# Nanobody substitutions against a Pseudomonas aeruginosa carbohydrate binding domain-containing protein

Target sequence: EICACLVGSEMCIRDRALEAYQRRYAGTGASTSLLGNLEAGRTYAFSADVRVGDGRGSQAMTYAYLYLESQGRPGEYLPLGYKVVENGRWASLRGQVQLPKGPIKRAELMILSGNQQESMFIDNVQLLQK

Starting nanobody binder, numbered sequentially along the chain: QVQLVESGGGSVQAGGSLRLSCAASGTTSRIIITGWFRQAPGKEREGVAALYRLGGYGYYADSVKGRFTVSLDNAKNTVYLQMNSLKPEDTALYYCAAPVAPSSDWLGQEYYDYWGQGTQVTVSA

Modelled complex:
Amino acid sequence: EICACLVGSEMCIRDRALEAYQRRYAGTGASTSLLGNLEAGRTYAFSADVRVGDGRGSQAMTYAYLYLESQGRPGEYLPLGYKVVENGRWASLRGQVQLPKGPIKRAELMILSGNQQESMFIDNVQLLQK
Amino acid sequence: QVQLVESGGGSVQAGGSLRLSCAASGTTSRIIITGWFRQAPGKEREGVAALYRLGGYGYYADSVKGRFTVSLDNAKNTVYLQMNSLKPEDTALYYCAAPVAPSSDWLGQEYYDYWGQGTQVTVSA
């Protein structure tokens, strides 16, 4: 398990896709590189615990995707799921992705909120090979 | 390549309604967010609404909340902007847009890469 924090956010990646590299977003999400941690052609199950705000705000959309560049292909965004969450309450965000075959040149996991006014908190991030 | 085409603009009296359409073609399987923007003469283009296509979740600028609604007809690959209770200040050229990379700022035009040509909405007092 690898845990990383952004301003008001916390993200942990469970180690079956070996390493995560934290990238900061101001208050609305997180991203990290997974290059070297993913096998082309494989299917991965994604999950994360997410929370937006402190309980006084409105519902927020949360969503995740994997940005992937493979050799010989333009970059593509592979959705990993979405969930509308109640303000201030933890919820599970889940999904699956099958990776294209061919050498991976860039891989970024991104977990985002559509609520730009409130901090997003992220924990227990897993991307597990199936 | 993604192409976006807006339609449904026109003239209406204040208090009226219009529905704009954004038809997408090309490699549309990668579109996960569609944004609506508007530009009045002499003003900067501003975000109005955005739709997360997989869940149908809409996000709105404060100035249009409660009056505008986004929706998706997945079979037609078309996103709609339903505009109710229109005001003269809603007069603008309306664009739909889609990003290559989604961001947490769904109303920020700098995060959008594909743009339609625009459809004019005019609201008379």

All structures and binding effects here were computed rather than measured, and may be mistaken.

## Alanine in place of Gly55, arginine in place of Ser103

With these substitutions in its CDR2 and CDR3 loops, the binder ranked better than the starting design, which had no reliable docking position. Ala55 packed against the target's Tyr82, and Arg103 hydrogen-bonded to the target's Tyr63 through its backbone, a bond that requires no particular side chain. Either substitution could have produced the gain. This mutant became the parent sequence, the basis for further changes and comparisons.

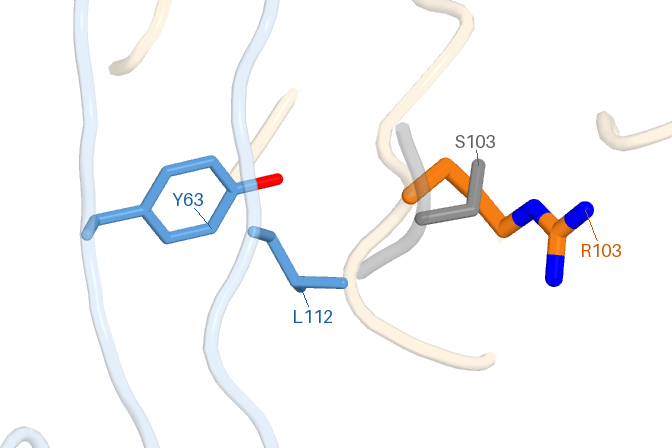
Arginine in place of Ser103 near target Tyr63 and Leu112, with the old side chain gray, the new one orange and target residues blue. Throughout, dashed lines are the polar contacts of just the one model drawn; the discussion ignores those that don't recur across predictions.

## Serine in place of Arg30, alanine in place of Arg103, glycine in place of Ser104

This CDR1 and CDR3 mutant gave a large predicted gain. Ser30 gave up the arginine's hydrogen bond to the backbone of target Gly75, while Ala103 kept the backbone bond to target Tyr63. Ser104 had packed against and hydrogen-bonded to target Thr28; glycine merely grazed that residue and the stretch around target Ser113.

Elsewhere, binder Leu54 gained packing against target Tyr82, binder Pro102 against target Met110, and binder Tyr59 formed a hydrogen bond to target Asn115. Smaller side chains may have let the loops settle better, although no single substitution can be credited. All three were carried forward.

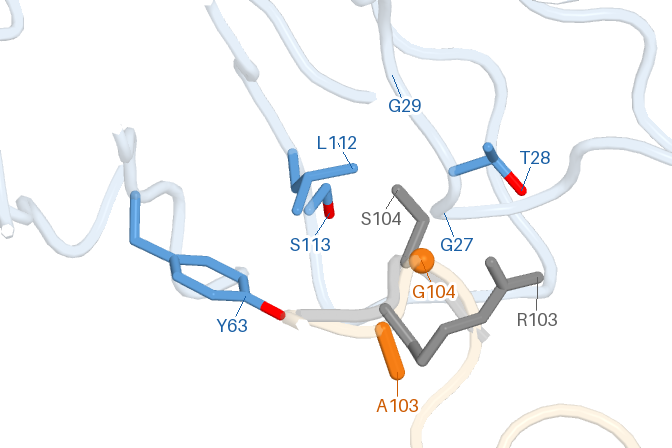
Glycine in place of Ser104 and alanine in place of Arg103, with target Thr28, Tyr63, Leu112 and Ser113.

## Leucine in place of Ile32, threonine in place of Leu54, tyrosine in place of Leu107

Altered in all three CDRs, the mutant scored far below the parent sequence and could not be placed reliably on the target. Ile32 had rested against target Tyr65 and Tyr77, and Leu54 against target Tyr82, whereas Leu107 had no consistent contact. Reshaping two hydrophobic side chains that lay on aromatic rings plausibly spoiled the fit. The parent sequence was kept.

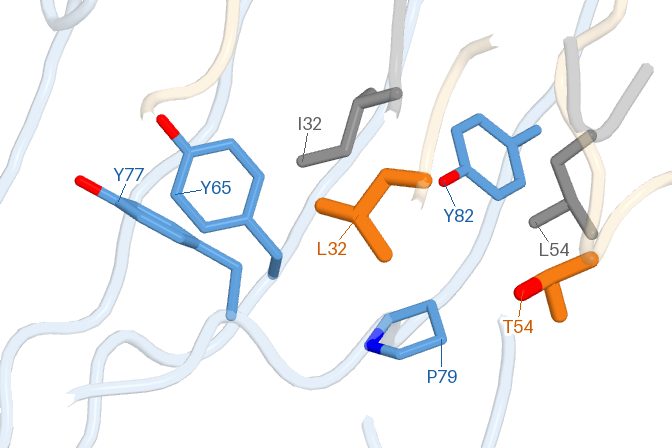
Leucine in place of Ile32 and threonine in place of Leu54, with target Tyr65, Tyr77, Pro79 and Tyr82.

## Glycine in place of Ala55

This reversion in CDR2 ranked far worse, and the binding mode became uncertain. Alanine's methyl group had packed against target Tyr82. Glycine removes that group and also frees the backbone, so lost packing, a looser loop or both could account for the result. Alanine stayed.

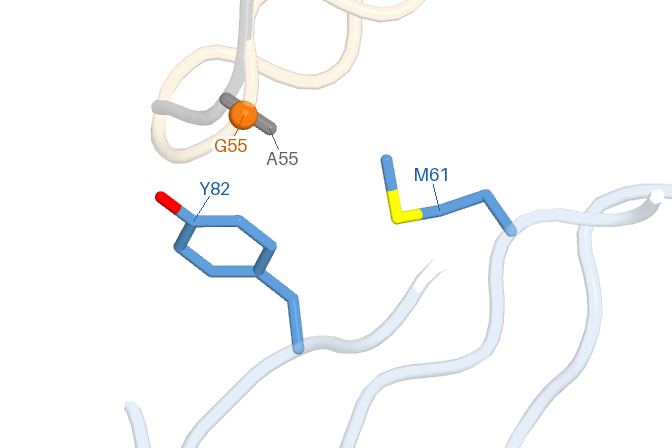
Glycine in place of Ala55, with target Met61 and Tyr82.

## Aspartate in place of Tyr57, phenylalanine in place of Val100, tyrosine in place of Leu107

Predicted affinity was far lower, and the mutant, lacking a dependable pose, was dropped. In CDR2, Tyr57 had covered the target's Met61 and Val84, nonpolar side chains that are poor partners for a short, charged aspartate. In CDR3, Val100 had only brushed target Tyr77 and Leu107 had no regular partner, but bulkier rings there may also have contributed.

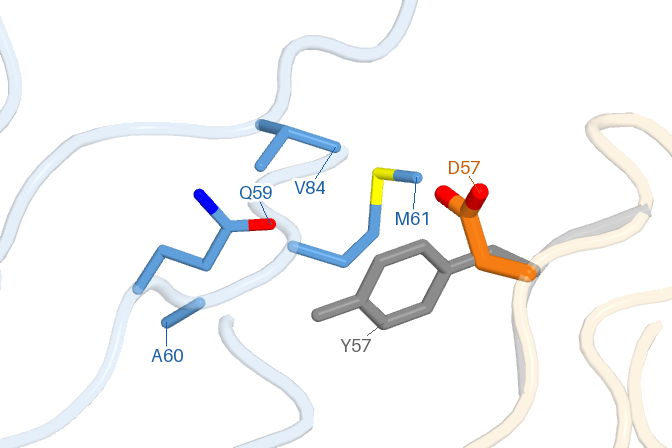
Aspartate in place of Tyr57, laid onto the parent's pose, with target Gln59, Ala60, Met61 and Val84.

## Tryptophan in place of Tyr59

On its own, this CDR2 substitution caused a large predicted loss and left no trustworthy pose. Tyr59 had packed against and hydrogen-bonded to Asn115 in a target loop. Tryptophan is also aromatic, but it is larger and lacks the hydroxyl, so it may not have fitted the same space. Tyrosine was retained.

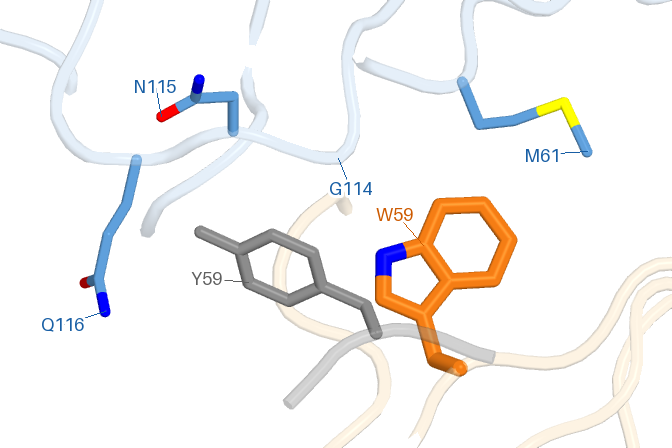
Tryptophan in place of Tyr59, with target Met61, Gly114, Asn115 and Gln116.

## Proline in place of Tyr57, tryptophan in place of Tyr59, tryptophan in place of Tyr111

The mutant ranked far worse and docked in a shifted position. Pro57 met target Tyr82 instead of Met61 and Val84, and Trp59 lay against target Ala60 and Met61 instead of Asn115. In CDR3, Trp111 packed against target Ala26, whereas the tyrosine had skimmed target Arg24.

Unchanged binder residues were affected too. Leu54 left target Tyr82, and Tyr52 traded its packing on target Met61 and hydrogen bond to target Tyr65 for contacts with target Gly81 and the Ala64 backbone. The new contacts apparently did not make up for the old, and the parent sequence stood.

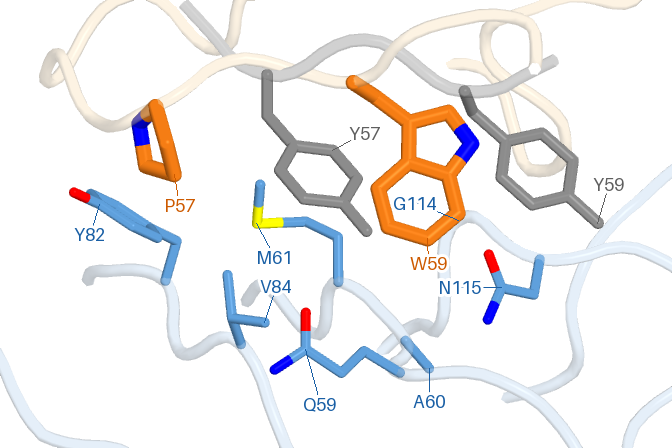
Tryptophan in place of Tyr59 and proline in place of Tyr57, with target Ala60, Met61, Tyr82, Val84 and Asn115.

## Phenylalanine in place of Ile32, arginine in place of Tyr57, leucine in place of Tyr59

These substitutions scored far below the parent sequence, yielded no convincing complex and were discarded. Phenylalanine added bulk where Ile32 had fitted against target Tyr65 and Tyr77, arginine brought charge to the position facing target Met61 and Val84, and leucine offered no polar group to target Asn115. Any of these could have mattered.

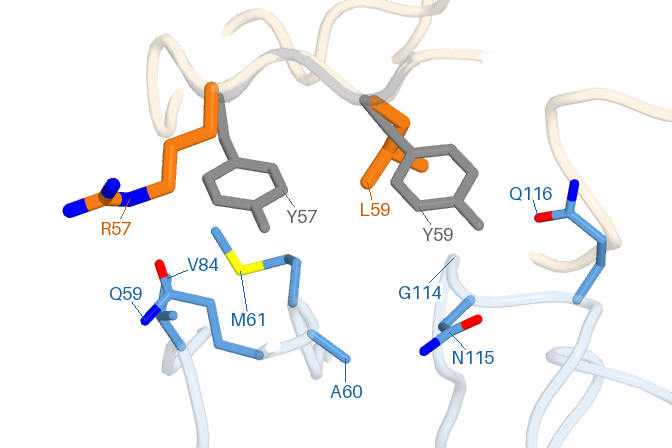
Arginine in place of Tyr57 and leucine in place of Tyr59, laid onto the parent's pose, with target Met61, Val84 and Asn115.

## Methionine in place of Tyr57, histidine in place of Tyr59

A large predicted loss followed this CDR2 pair, and the pose was unresolved. Methionine is hydrophobic enough for target Met61 and Val84, and histidine could in principle hydrogen-bond to target Asn115. The outcome suggests that the shape or reach of at least one tyrosine mattered beyond its general chemistry. Both tyrosines remained.

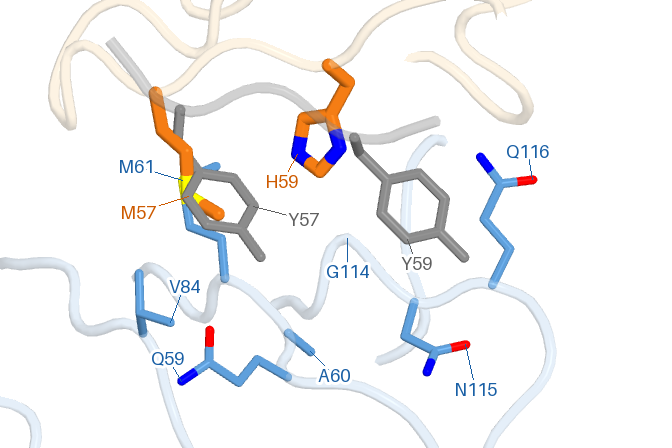
Methionine in place of Tyr57 and histidine in place of Tyr59, with target Met61, Val84 and Asn115.

## Leucine in place of Ile32, alanine in place of Val100

The mutant ranked far worse and was set aside, though it still docked. Where Ile32 had packed against target Tyr65 and Tyr77, leucine made only a glancing contact with target Pro79. Ala100 brushed target Tyr77 as valine had, but nearby binder Pro102 lost its packing against target Met110 and Leu112. Leucine matches isoleucine in size but branches farther from the backbone, which may explain its poorer packing; the smaller residue at 100 could also have unsettled CDR3.

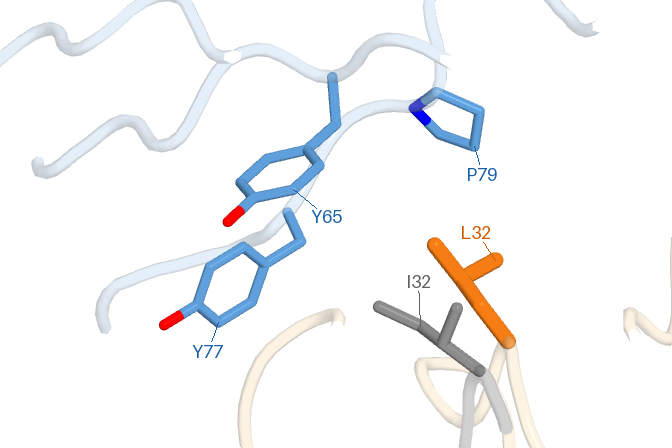
Leucine in place of Ile32, with target Tyr65, Tyr77 and Pro79.

## Valine in place of Ile32, threonine in place of Tyr57

Predicted affinity was much lower, with no well-defined docking position. Valine keeps isoleucine's branching but has less reach toward target Tyr65 and Tyr77, and threonine offers target Met61 and Val84 far less surface than tyrosine did. Both hydrophobic contacts may have thinned. Neither substitution was kept.

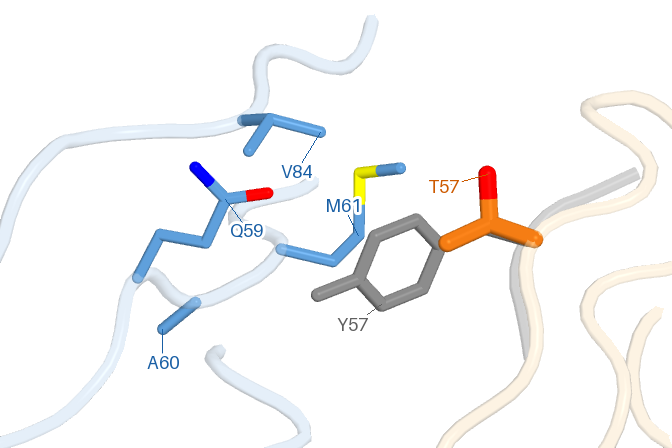
Threonine in place of Tyr57, laid onto the parent's pose, with target Gln59, Ala60, Met61 and Val84.

## Valine in place of Ile33, tyrosine in place of Leu54

This pair scored far below the parent sequence, which was retained, and its placement was uncertain. Ile33 in CDR1 had only lightly touched target Tyr63, while Leu54 had packed against target Tyr82. A rigid ring might fit poorly at 54, or Ile33 might support the binder's own loops; the pair could not distinguish these possibilities.

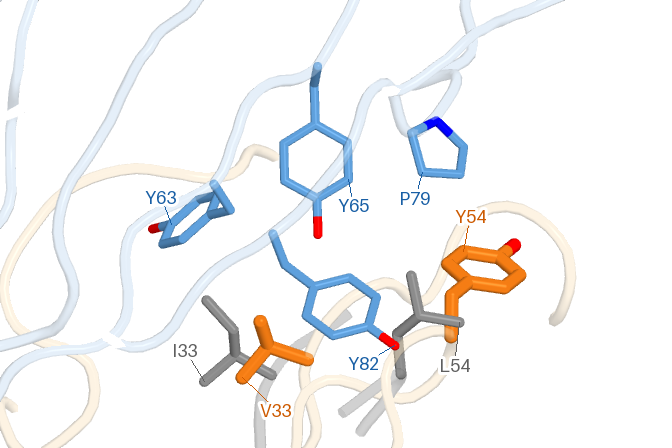
Tyrosine in place of Leu54 and valine in place of Ile33, with target Tyr63, Tyr65, Pro79 and Tyr82.

## Valine in place of Ile33, arginine in place of Leu54, serine in place of Gly104

The result was a large predicted loss without a reliable pose, and the mutant was dropped. Ile33 and Gly104 had made only light contacts, with target Tyr63 and the region around target Thr28 and Ser113 respectively, and Leu54 had lain against target Tyr82. These contacts did not identify a cause, although Val33 had now appeared in two poorly ranked mutants.

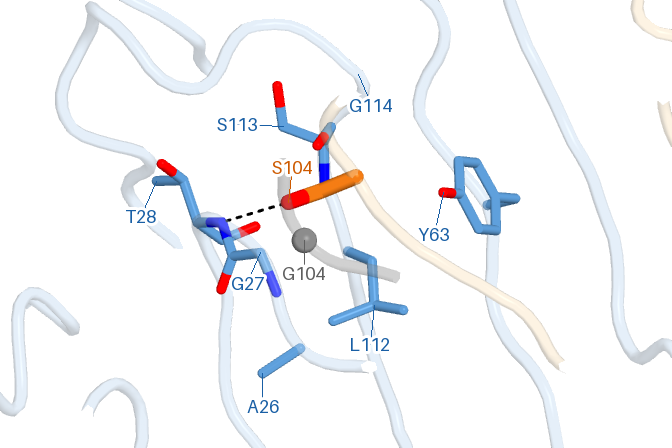
Serine in place of Gly104, with target Gly27, Thr28, Leu112, Ser113 and Gly114.

## Methionine in place of Ala55, tyrosine in place of Gly104

Enlarging these two small residues ranked far worse and left the docking in doubt. Ala55 had already reached target Tyr82 with just a methyl group, and Gly104 had lain close to target Thr28 and the stretch from Leu112 to Gln116. Crowding at either site was a plausible cause. The parent sequence was unchanged.

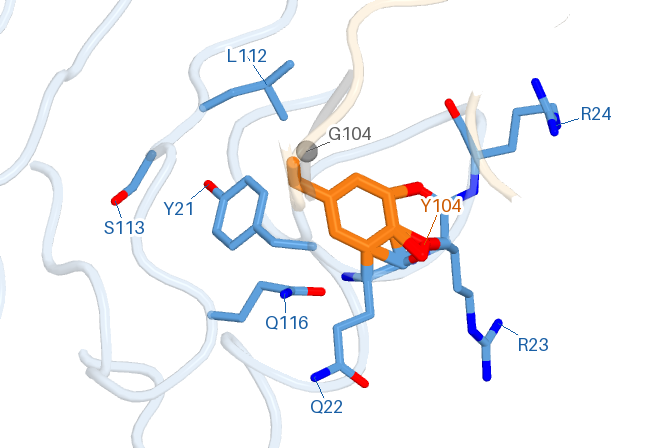
Tyrosine in place of Gly104, with target Arg23, Arg24, Leu112, Ser113 and Gln116.

## Glycine in place of Ala55, leucine in place of Gly104, leucine in place of Trp106

The mutant scored far below the parent sequence, had no credible pose and was not kept. In CDR3, Trp106 had packed against target Met61, Tyr63 and Gly114 and hydrogen-bonded to Tyr63. Leucine has neither its broad ring nor its side-chain hydrogen-bond donor. However, Gly55 alone had already caused a large predicted loss, so the cost of either leucine remained unknown.

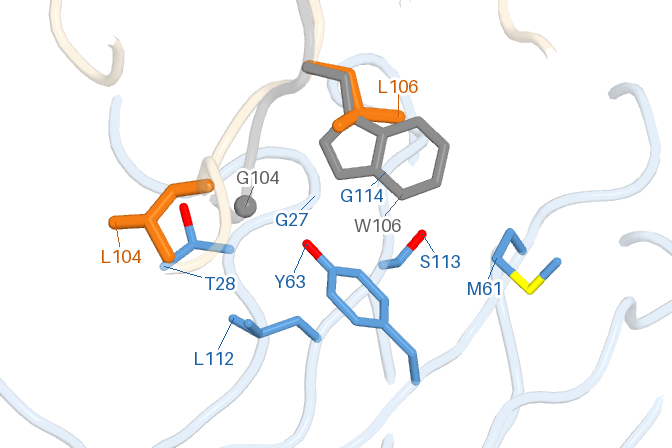
Leucine in place of Gly104 and of Trp106, laid onto the parent's pose, with target Thr28, Met61, Tyr63 and Gly114.

## Leucine in place of Pro99

Predicted affinity was higher with this CDR3 substitution, and the mutant became the parent sequence. Neither residue touched the target consistently, and binder Tyr59 lost its hydrogen bond and packing with target Asn115, so the contacts did not explain the gain. Removing proline's backbone constraint may have helped CDR3 settle. The Asn115 bond was evidently dispensable in this setting.

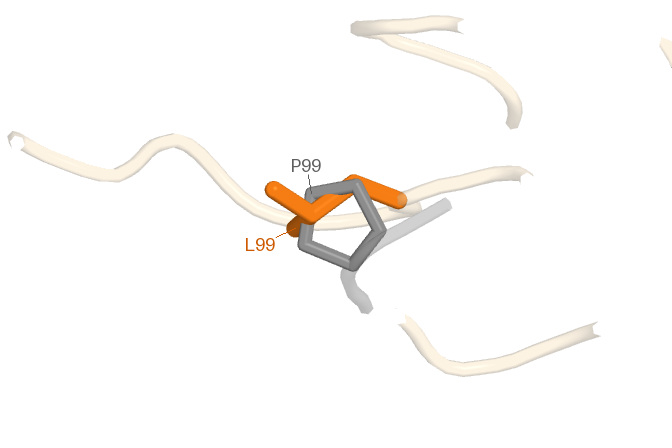
Leucine in place of Pro99, with no target residue close enough to be drawn.

## Lysine in place of Leu54, glutamine in place of Gly56, serine in place of Gly104

This mutant ranked about level with the parent sequence and was not adopted. Lys54 packed against target Pro79 and Tyr82, as leucine did in this parent, probably using the hydrocarbon part of its side chain. Position 56 in CDR2 still had no lasting contact. Ser104 replaced glycine's light touches with packing against target Gly27 and Thr28 and hydrogen bonds to the backbone of target Thr28 and Ser113, yet the combination brought no net predicted gain.

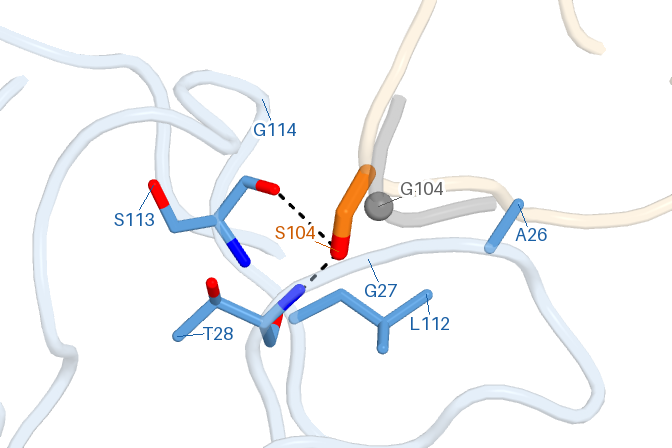
Serine in place of Gly104, with target Gly27, Thr28, Leu112 and Ser113.

## Arginine in place of Leu54

Predicted affinity was essentially unchanged, and leucine stayed. Arginine preserved the packing against target Pro79 and Tyr82, suggesting that a long, flexible side chain can serve here even with a charged tip. Binder Tyr59 also gained packing against target Gln116. Since Arg54 and Ser104 had each now been tolerated, Val33 became the likelier cause of the earlier loss with all three, although that parent sequence still had Pro99.

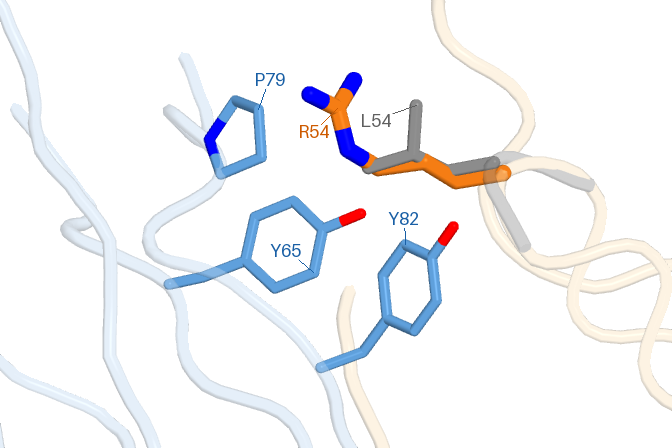
Arginine in place of Leu54, with target Tyr65, Pro79 and Tyr82.

## The final design

The best design was the mutant that introduced Leu99, which also carried Ser30, Ala55, Ala103 and Gly104. It ranked far better than the start and had a confidently predicted interface.

Final sequence: QVQLVESGGGSVQAGGSLRLSCAASGTTSSIIITGWFRQAPGKEREGVAALYRLAGYGYYADSVKGRFTVSLDNAKNTVYLQMNSLKPEDTALYYCAALVAPAGDWLGQEYYDYWGQGTQVTVSA

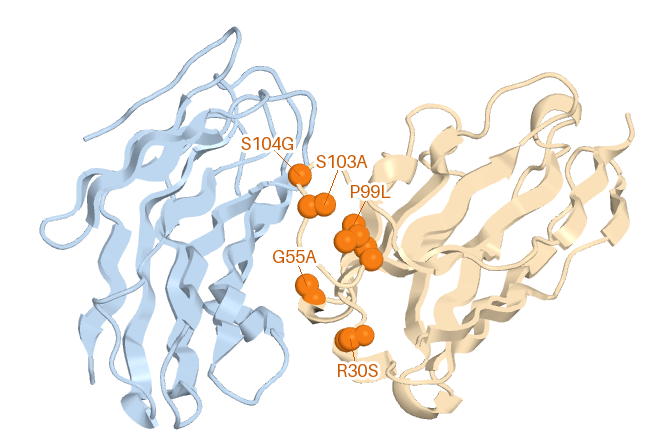
The whole final complex, with the target pale blue, the binder pale orange and side chains that differ from the start as orange spheres.

## What this target wants from a binder

The predictions favor close packing over the target's strands, where tyrosines and nonpolar residues formed most of the site. Binder Tyr52 lay against target Met61, Tyr63, Tyr65 and Tyr82 and hydrogen-bonded to Tyr65. Binder Pro102 fitted against target Tyr63, Tyr65, Tyr77, Met110 and Leu112, while binder Trp106 and the backbone of Ala103 hydrogen-bonded to target Tyr63. Binder Ala101 and Asp105 added packing against target Tyr77 and Gln116, respectively. The case for the rings at 52, 102 and 106 rests on their contacts, since none was changed alone.

Single substitutions favored alanine over glycine at binder position 55, tyrosine over tryptophan at 59 and leucine over proline at 99. Combined substitutions suggested keeping isoleucine at 32 for target Tyr65 and Tyr77, tyrosine at 57 for target Met61 and Val84, isoleucine at 33, and small residues at 103 and 104. Position 54 accepted leucine, arginine or lysine, each with a flexible hydrocarbon stretch to lay against target Pro79 and Tyr82.

The predictions argue against adding bulk at 55 or 104, disturbing Ile32 or the CDR2 tyrosines, and assuming that a similar side chain or an extra hydrogen bond will preserve or improve the fit.